# Mutating a minibinder against a fungal histidine kinase domain

The surface this binder covers is mostly helical, a long strip of hydrophobic side chains interspersed with charged and polar ones. It belongs to a signal transduction histidine kinase dimerisation/phosphoacceptor domain-containing protein from Rhizophagus irregularis.

Target: MFIPVLLYRFMMVHKCFWFLNRYDKDPRQFKNEERVYLSNFGINVVSEVLKEELSSLIEQKGAFIFSISHELRTPLHSILANCELMEESKLSEAQAELVKTIQDFAKLENEKNKITLKIQSTKRN

Starting binder, 78 residues: NRLIFLLEQVKLYSNMSSKLNPLLEKVDDFIEKVESGGGVSFEEQISFAESAFEEKESIVSEYRSNKEKSLEKFKASQ

This is the structural model for those sequences.
């Protein structure tokens, strides 16, 4: 999704440059009133495309952070599930302590990842 | 055997996490540069985004490959 959106906006900026470049090559085709209109139109189009580019970059950051958060969360859930499976068997005291340590680590990592995602997703503006 | 498998999963997670966090910082720094008006062209922004996603996919792919190998060792030990 991200690359197609950026490519579309890139093409819109290039279309605006093509239009302005044609105006620069042969301005005698246009009367003065038409020149003012086309100049103002070109400036407004370029301005709106640039605003959309900034907004798209912010969306790309959010989707990138979400993707990474998902890739980190899935292993932690799997680790916790395996810890629960091990607790259904008889464990030595040392094994039980190690499993508990791993569970605490995975839960802490999960919370750390939630905090990081929340902080970075709210750092807009 | 399951405990060893579990410790391997923690190791693999930690390795992936240690590579993804610096990538997040690099992306955050780049966006701050863009927002400050640092003269980053649209083409540079596209190139950076493609590079960042490629680096993420490389890190995740390495993790998935190692996880698959670890799982096969665990299954063979059962």
């Amino acid at each position: 999704m991200f690359i197609p959106v950026l490519l579309y906006r890139f093409m819109m900026v290039h279309k605006c440059f093509w239009f302005l470049n044609r105006y620069d090559k042969d301005p005698r085709q246009f009367k003065n009133e038409e020149r003012v209109y086309l100049s103002n139109f070109g400036i407004n189009v370029v301005s709106e495309v640039l605003k959309e580019e900034l907004s798209s970059l912010i969306e790309q950051k959010g989707a990138f952070i979400f993707s990474i958060s998902h890739e980190l969360r899935t292993p932690l859930h799997s680790i916790l599930a395996n810890c629960e499976l091990m607790e259904e068997s008889k464990l030595s005291e040392a094994q039980a302590e190690l499993v508990k340590t791993i569970q605490d680590f995975a839960k802490l990592e999960n919370e750390k990842n939630k905090i990081t995602l929340k902080i970075q997703s709210t750092k807009r503006n | 055997n399951r405990l060893i498998f579990l410790l391997e999963q923690v190791k693999l997670y930690s390795n992936m996490s240690s590579k993804l966090n610096p990538l997040l910082e690099k992306v955050d720094d780049f966006i701050e540069k863009v927002e400050s008006g640092g003269g980053v062209s649209f083409e540079e922004q596209i190139s950076f985004a493609e590079s960042a996603f490629e680096e993420k996919e490389s890190i995740v792919s390495e993790y998935r490959s190692n996880k698959e190998k670890s799982l096969e060792k665990f299954k063979a030990s059962q």

Nothing was tested at the bench; all structures and binding effects were computed. A script chose the binder's mutations, applying each pair to the best design so far, the baseline.

## Step 1: I46W and Y63I

I46W and Y63I came out far behind in the prediction. On the binder's second helix, I46 had rested against target L6 and F10, and Y63 against target P75. The variant could not be placed reliably, so its contacts offered no explanation.

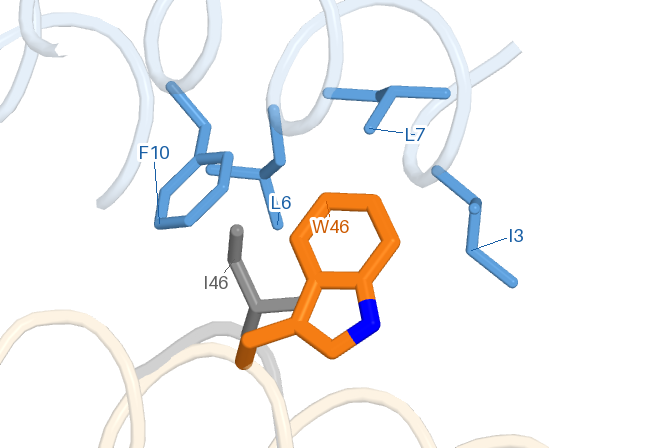
I46W overlaid on the earlier pose near target I3, L6, L7 and F10, with the old side chain gray, the new orange and target residues blue. The close-ups each come from a single predicted structure, whose polar contacts are dashed; the description keeps to bonds found in a majority of the models.

## Step 2: S17K and L24I

With S17K and L24I, both on the first helix, the design outperformed the start in silico and became the baseline. Serine had only grazed target L72 and E109. Lysine lay against L72, formed a salt bridge with E109 and hydrogen-bonded to target N113, a plausible use of both its greasy stem and charged tip. Binder I24 kept target I68 but gave up F64.

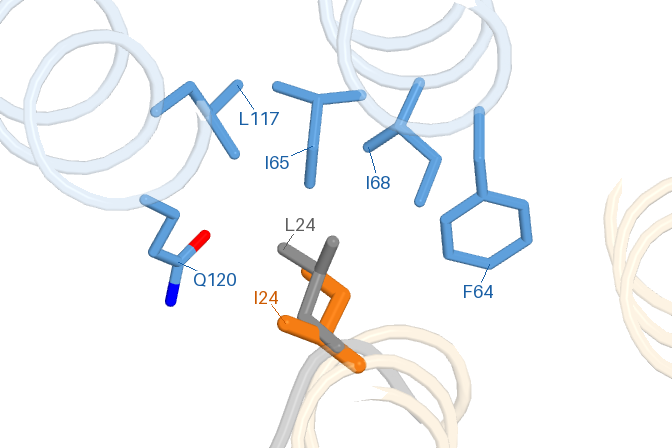
L24I among target F64, I65, I68, L117 and Q120.

## Step 3: E35T and V60P

E35T and V60P underperformed in silico. Binder E35 had no stable partner, and threonine merely brushed target L54, L57 and N125. Binder P60 met target E71 as valine had, but proline lacks a backbone hydrogen-bond donor and may have strained the second helix. Binder K17 also lost its bond to target N113.

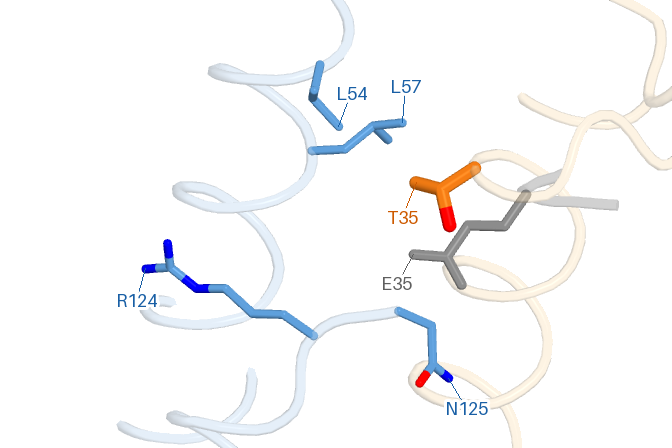
E35T near target L54, L57, R124 and N125.

## Step 4: L20R and A49M

The prediction put L20R and A49M far behind. Binder L20 had covered target L72, whereas arginine found no lasting contact. The binder sat differently, with its M49 against target L7 and F41. Placing a charge on the hydrophobic face may have dislodged it.

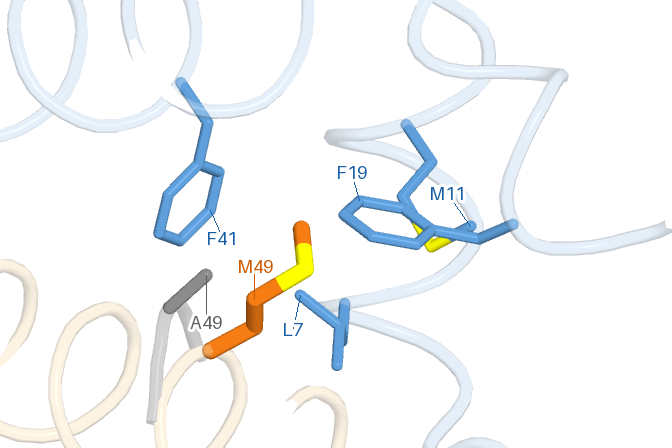
A49M near target L7, M11, F19 and F41, with the old binder overlaid on the new pose.

## Step 5: R2N and L7F

R2N and L7F finished about level with the baseline in silico, and were not kept. Binder N2 retained target M86 but lacked arginine's hydrogen bond to N82. Binder F7 met target L98 and I102 just as leucine had, so the ring found no new partner.

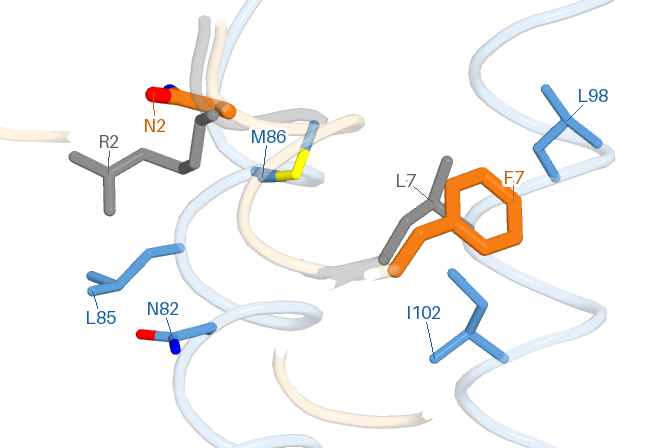
L7F and R2N beside target N82, M86, L98 and I102.

## Step 6: R2K and F53L

The prediction hardly moved with R2K and F53L, and the baseline stood. Lysine kept target M86 without bonding to N82. Binder F53 had leaned on target A63 and F64, while leucine only skimmed F64, suggesting that neither lost interaction was essential.

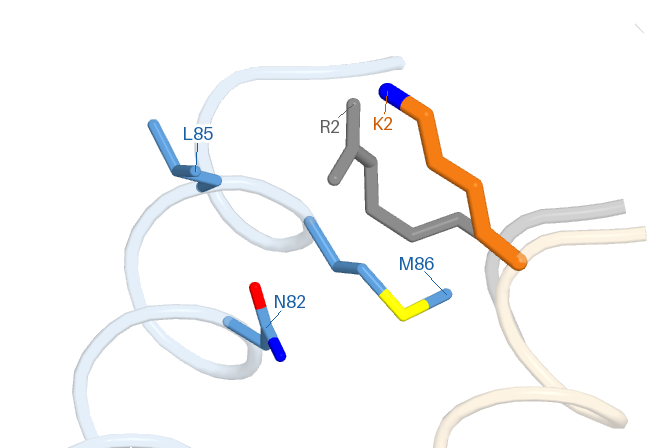
R2K beside target N82, L85 and M86.

## Step 7: V10A and K17S

V10A and K17S underperformed by a wide margin in silico. Alanine kept valine's contact with target F105 but no longer reached I79. Serine gave up lysine's links to target E109 and N113, and binder Y13 lost its hydrogen bond to that glutamate. Either shortened side chain could have been costly.

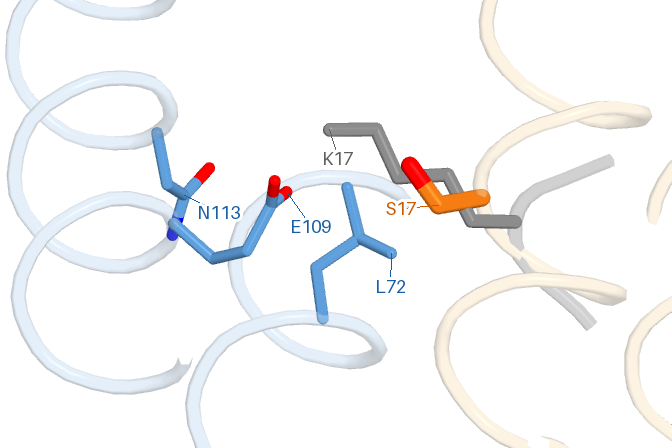
K17S facing target L72, E109 and N113.

## Step 8: L7I and I31Q

Pairing L7I with I31Q gave roughly a tie in the prediction, leaving the baseline in place. Binder I7 drew back from target L98 and I102, while binder Q31 stayed against target K61 and added a hydrogen bond. The effects may have been small or offsetting.

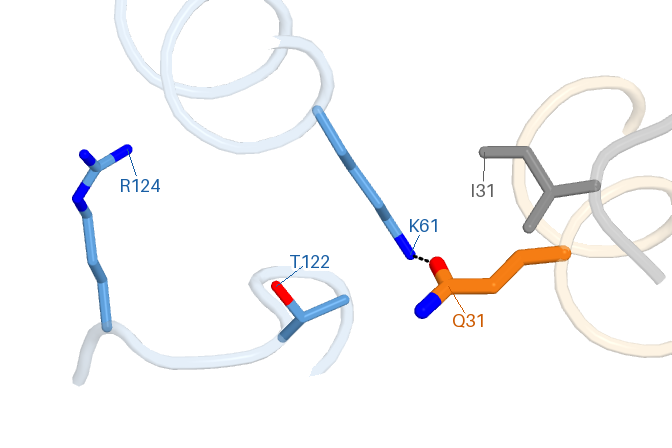
I31Q near target K61, T122 and R124.

## Step 9: K17N and E35W

K17N and E35W fell behind in the prediction. Tryptophan gained a contact with target L54, but asparagine, shorter than lysine and uncharged, lost the links to target E109 and N113. Binder L7, Q9 and V10 also shed contacts, so the missing salt bridge may be only part of the explanation.

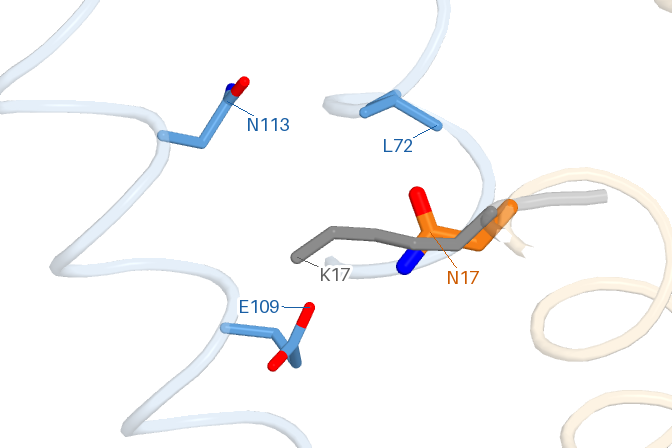
K17N facing target L72, E109 and N113.

## Step 10: I24L and K56Y

In silico, I24L and K56Y underperformed heavily. Binder L24 touched target F64 and Q120 in addition to I68. Binder Y56 lay against target F64, S67 and I68 but lacked lysine's hydrogen bond to S67. Since the starting design had accommodated leucine, the bulky tyrosine seemed the likelier cause.

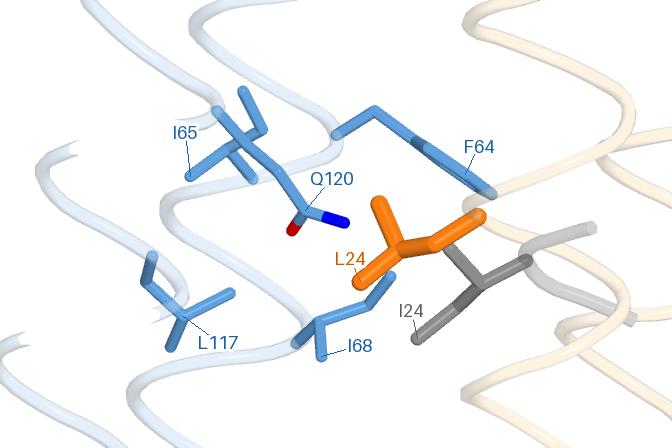
I24L among target F64, I65, I68, L117 and Q120.

## Step 11: F53L and R64K

F53L and R64K made little predicted difference and were dropped. Leucine again loosened the contact with target F64, and lysine lost arginine's salt bridge to target E71. Apparently the interface depended little on that charge pair.

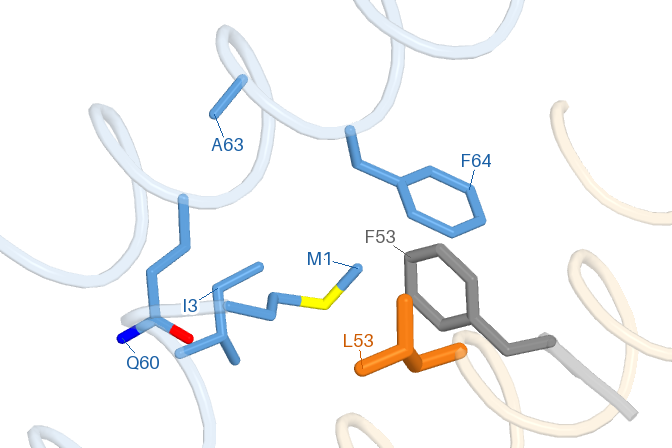
F53L near target I3, Q60, A63 and F64.

## Step 12: Y13E and V27W

Y13E and V27W ran about even with the baseline in silico, without replacing it. Glutamate lost tyrosine's contacts with target L72 and F105 and its hydrogen bonds to E109 and N113, and put like charges together at E109. Tryptophan spread across target L57, Q60, K61 and F64, where valine had met only F64. That broader coverage may have masked a loss.

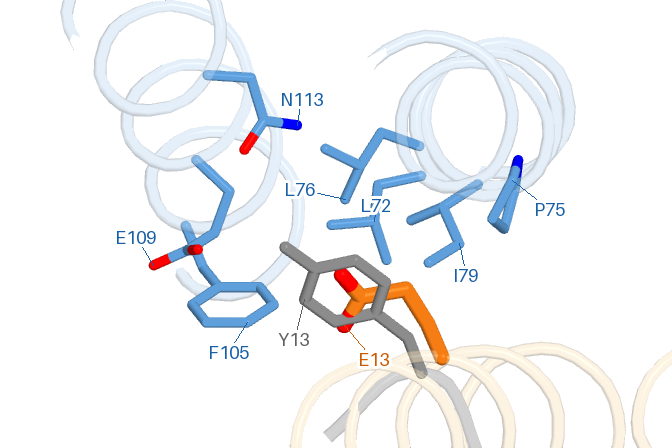
Y13E among target L72, P75, L76, F105, E109 and N113.

## Step 13: N21F and A49M

N21F and A49M came out ahead in the prediction, and both joined the baseline. Binder N21 had lacked a consistent partner, but phenylalanine reached target L72, T116 and L117, a largely nonpolar patch suited to a ring. Binder M49 settled against target L57 and Q60, where alanine had only grazed Q60. Both plausibly buried more surface.

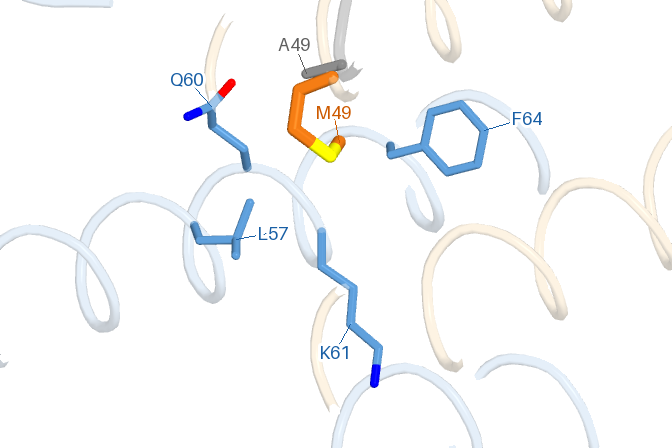
A49M beside target L57, Q60, K61 and F64.

## Step 14: E35K and R64E

The charge reversals E35K and R64E roughly matched the new baseline in silico and were not adopted. Binder K35 touched target L54 and bonded to the N125 backbone, as glutamate did in this baseline. Binder E64 turned the salt bridge with target E71 into a like-charge pairing, again suggesting a forgiving site.

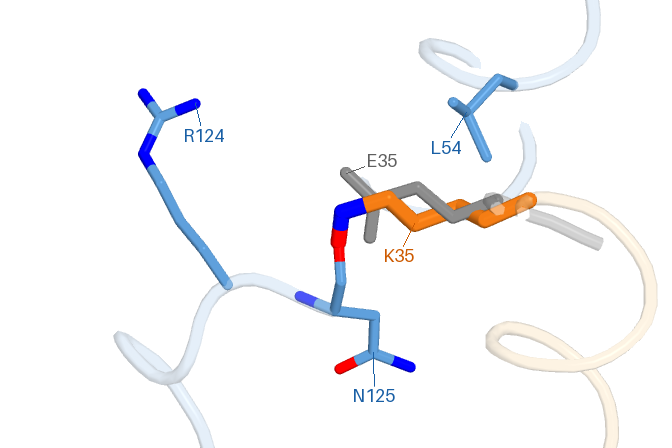
E35K near target L54, R124 and N125.

## Step 15: R2M and M49A

R2M and M49A left the prediction about unchanged, so the baseline stayed. Binder M2 rested on target N82 and M86 without arginine's hydrogen bond. Alanine surrendered target L57 and most contact with Q60. This pointed to binder F21 as the main source of the earlier gain, although R2M could have compensated.

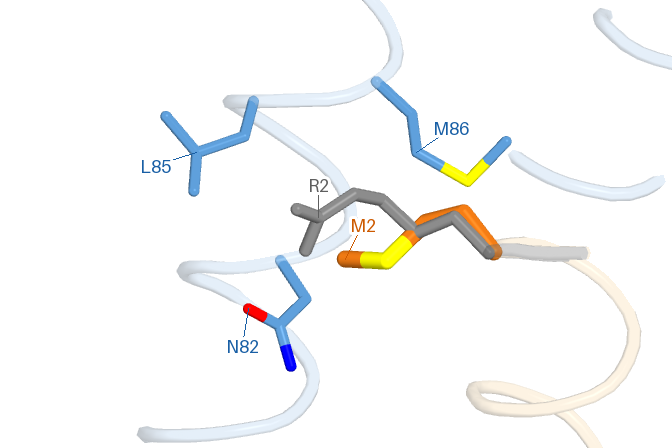
R2M beside target N82, L85 and M86.

## Step 16: F5Q and L7A

F5Q and L7A came out neither clearly ahead nor behind in the prediction. Glutamine lost phenylalanine's faint contact with target N82, and alanine scarcely reached target I102, which leucine had covered. Bulk at these positions appeared dispensable.

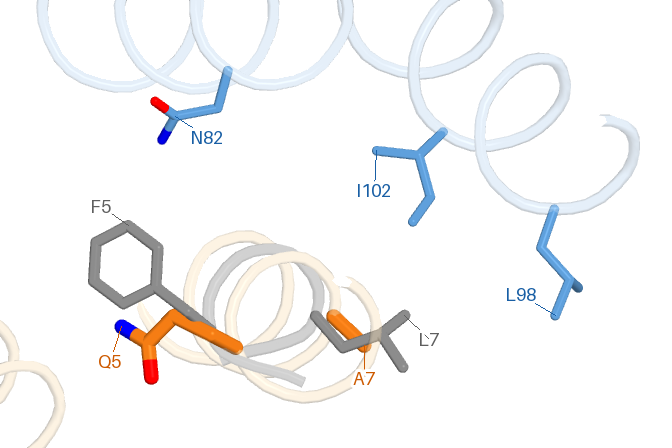
L7A and F5Q near target N82, L98 and I102.

## The final design: S17K, N21F, L24I and A49M

The best design came from step 13 and far outperformed the start in silico, with a confidently predicted interface.

Final binder: NRLIFLLEQVKLYSNMKSKLFPLIEKVDDFIEKVESGGGVSFEEQISFMESAFEEKESIVSEYRSNKEKSLEKFKASQ

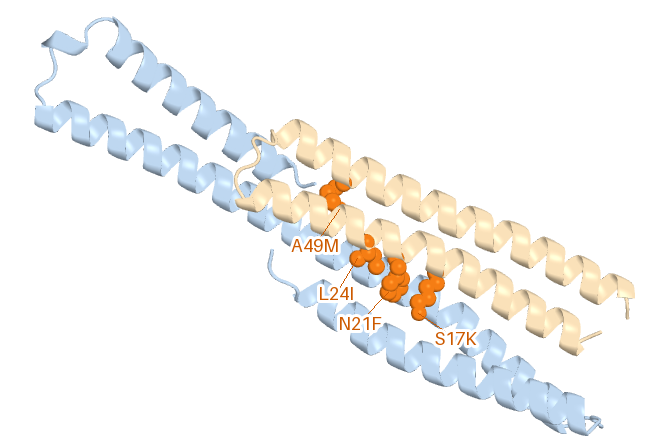
The final complex, with the target pale blue, the binder pale orange and side chains changed from the start as orange spheres.

## What this target wants

The predictions favor a binder anchored by the middle of its first helix, though paired mutations make individual credit an inference. They favor lysine at binder position 17, reaching target E109 and N113, and a large hydrophobic residue at 21, covering target L72, T116 and L117. Nonpolar binder V10, L20 and I24 flank these, meeting target I79, F105, L72 and I68. Binder Y13 offers both a ring and hydrogen bonds, though its loss was tolerated alongside V27W. On the second helix, lysine at 56 appears preferred, lying along target F64 and bonding to S67.

Binder positions 2, 5, 7, 31, 49, 53 and 64 accepted the alternatives tried in at least one pairing. The predictions argue against shortening binder residues 10 or 17, charging 20, or putting tyrosine at 56 or proline at 60, and against combining I46W with Y63I.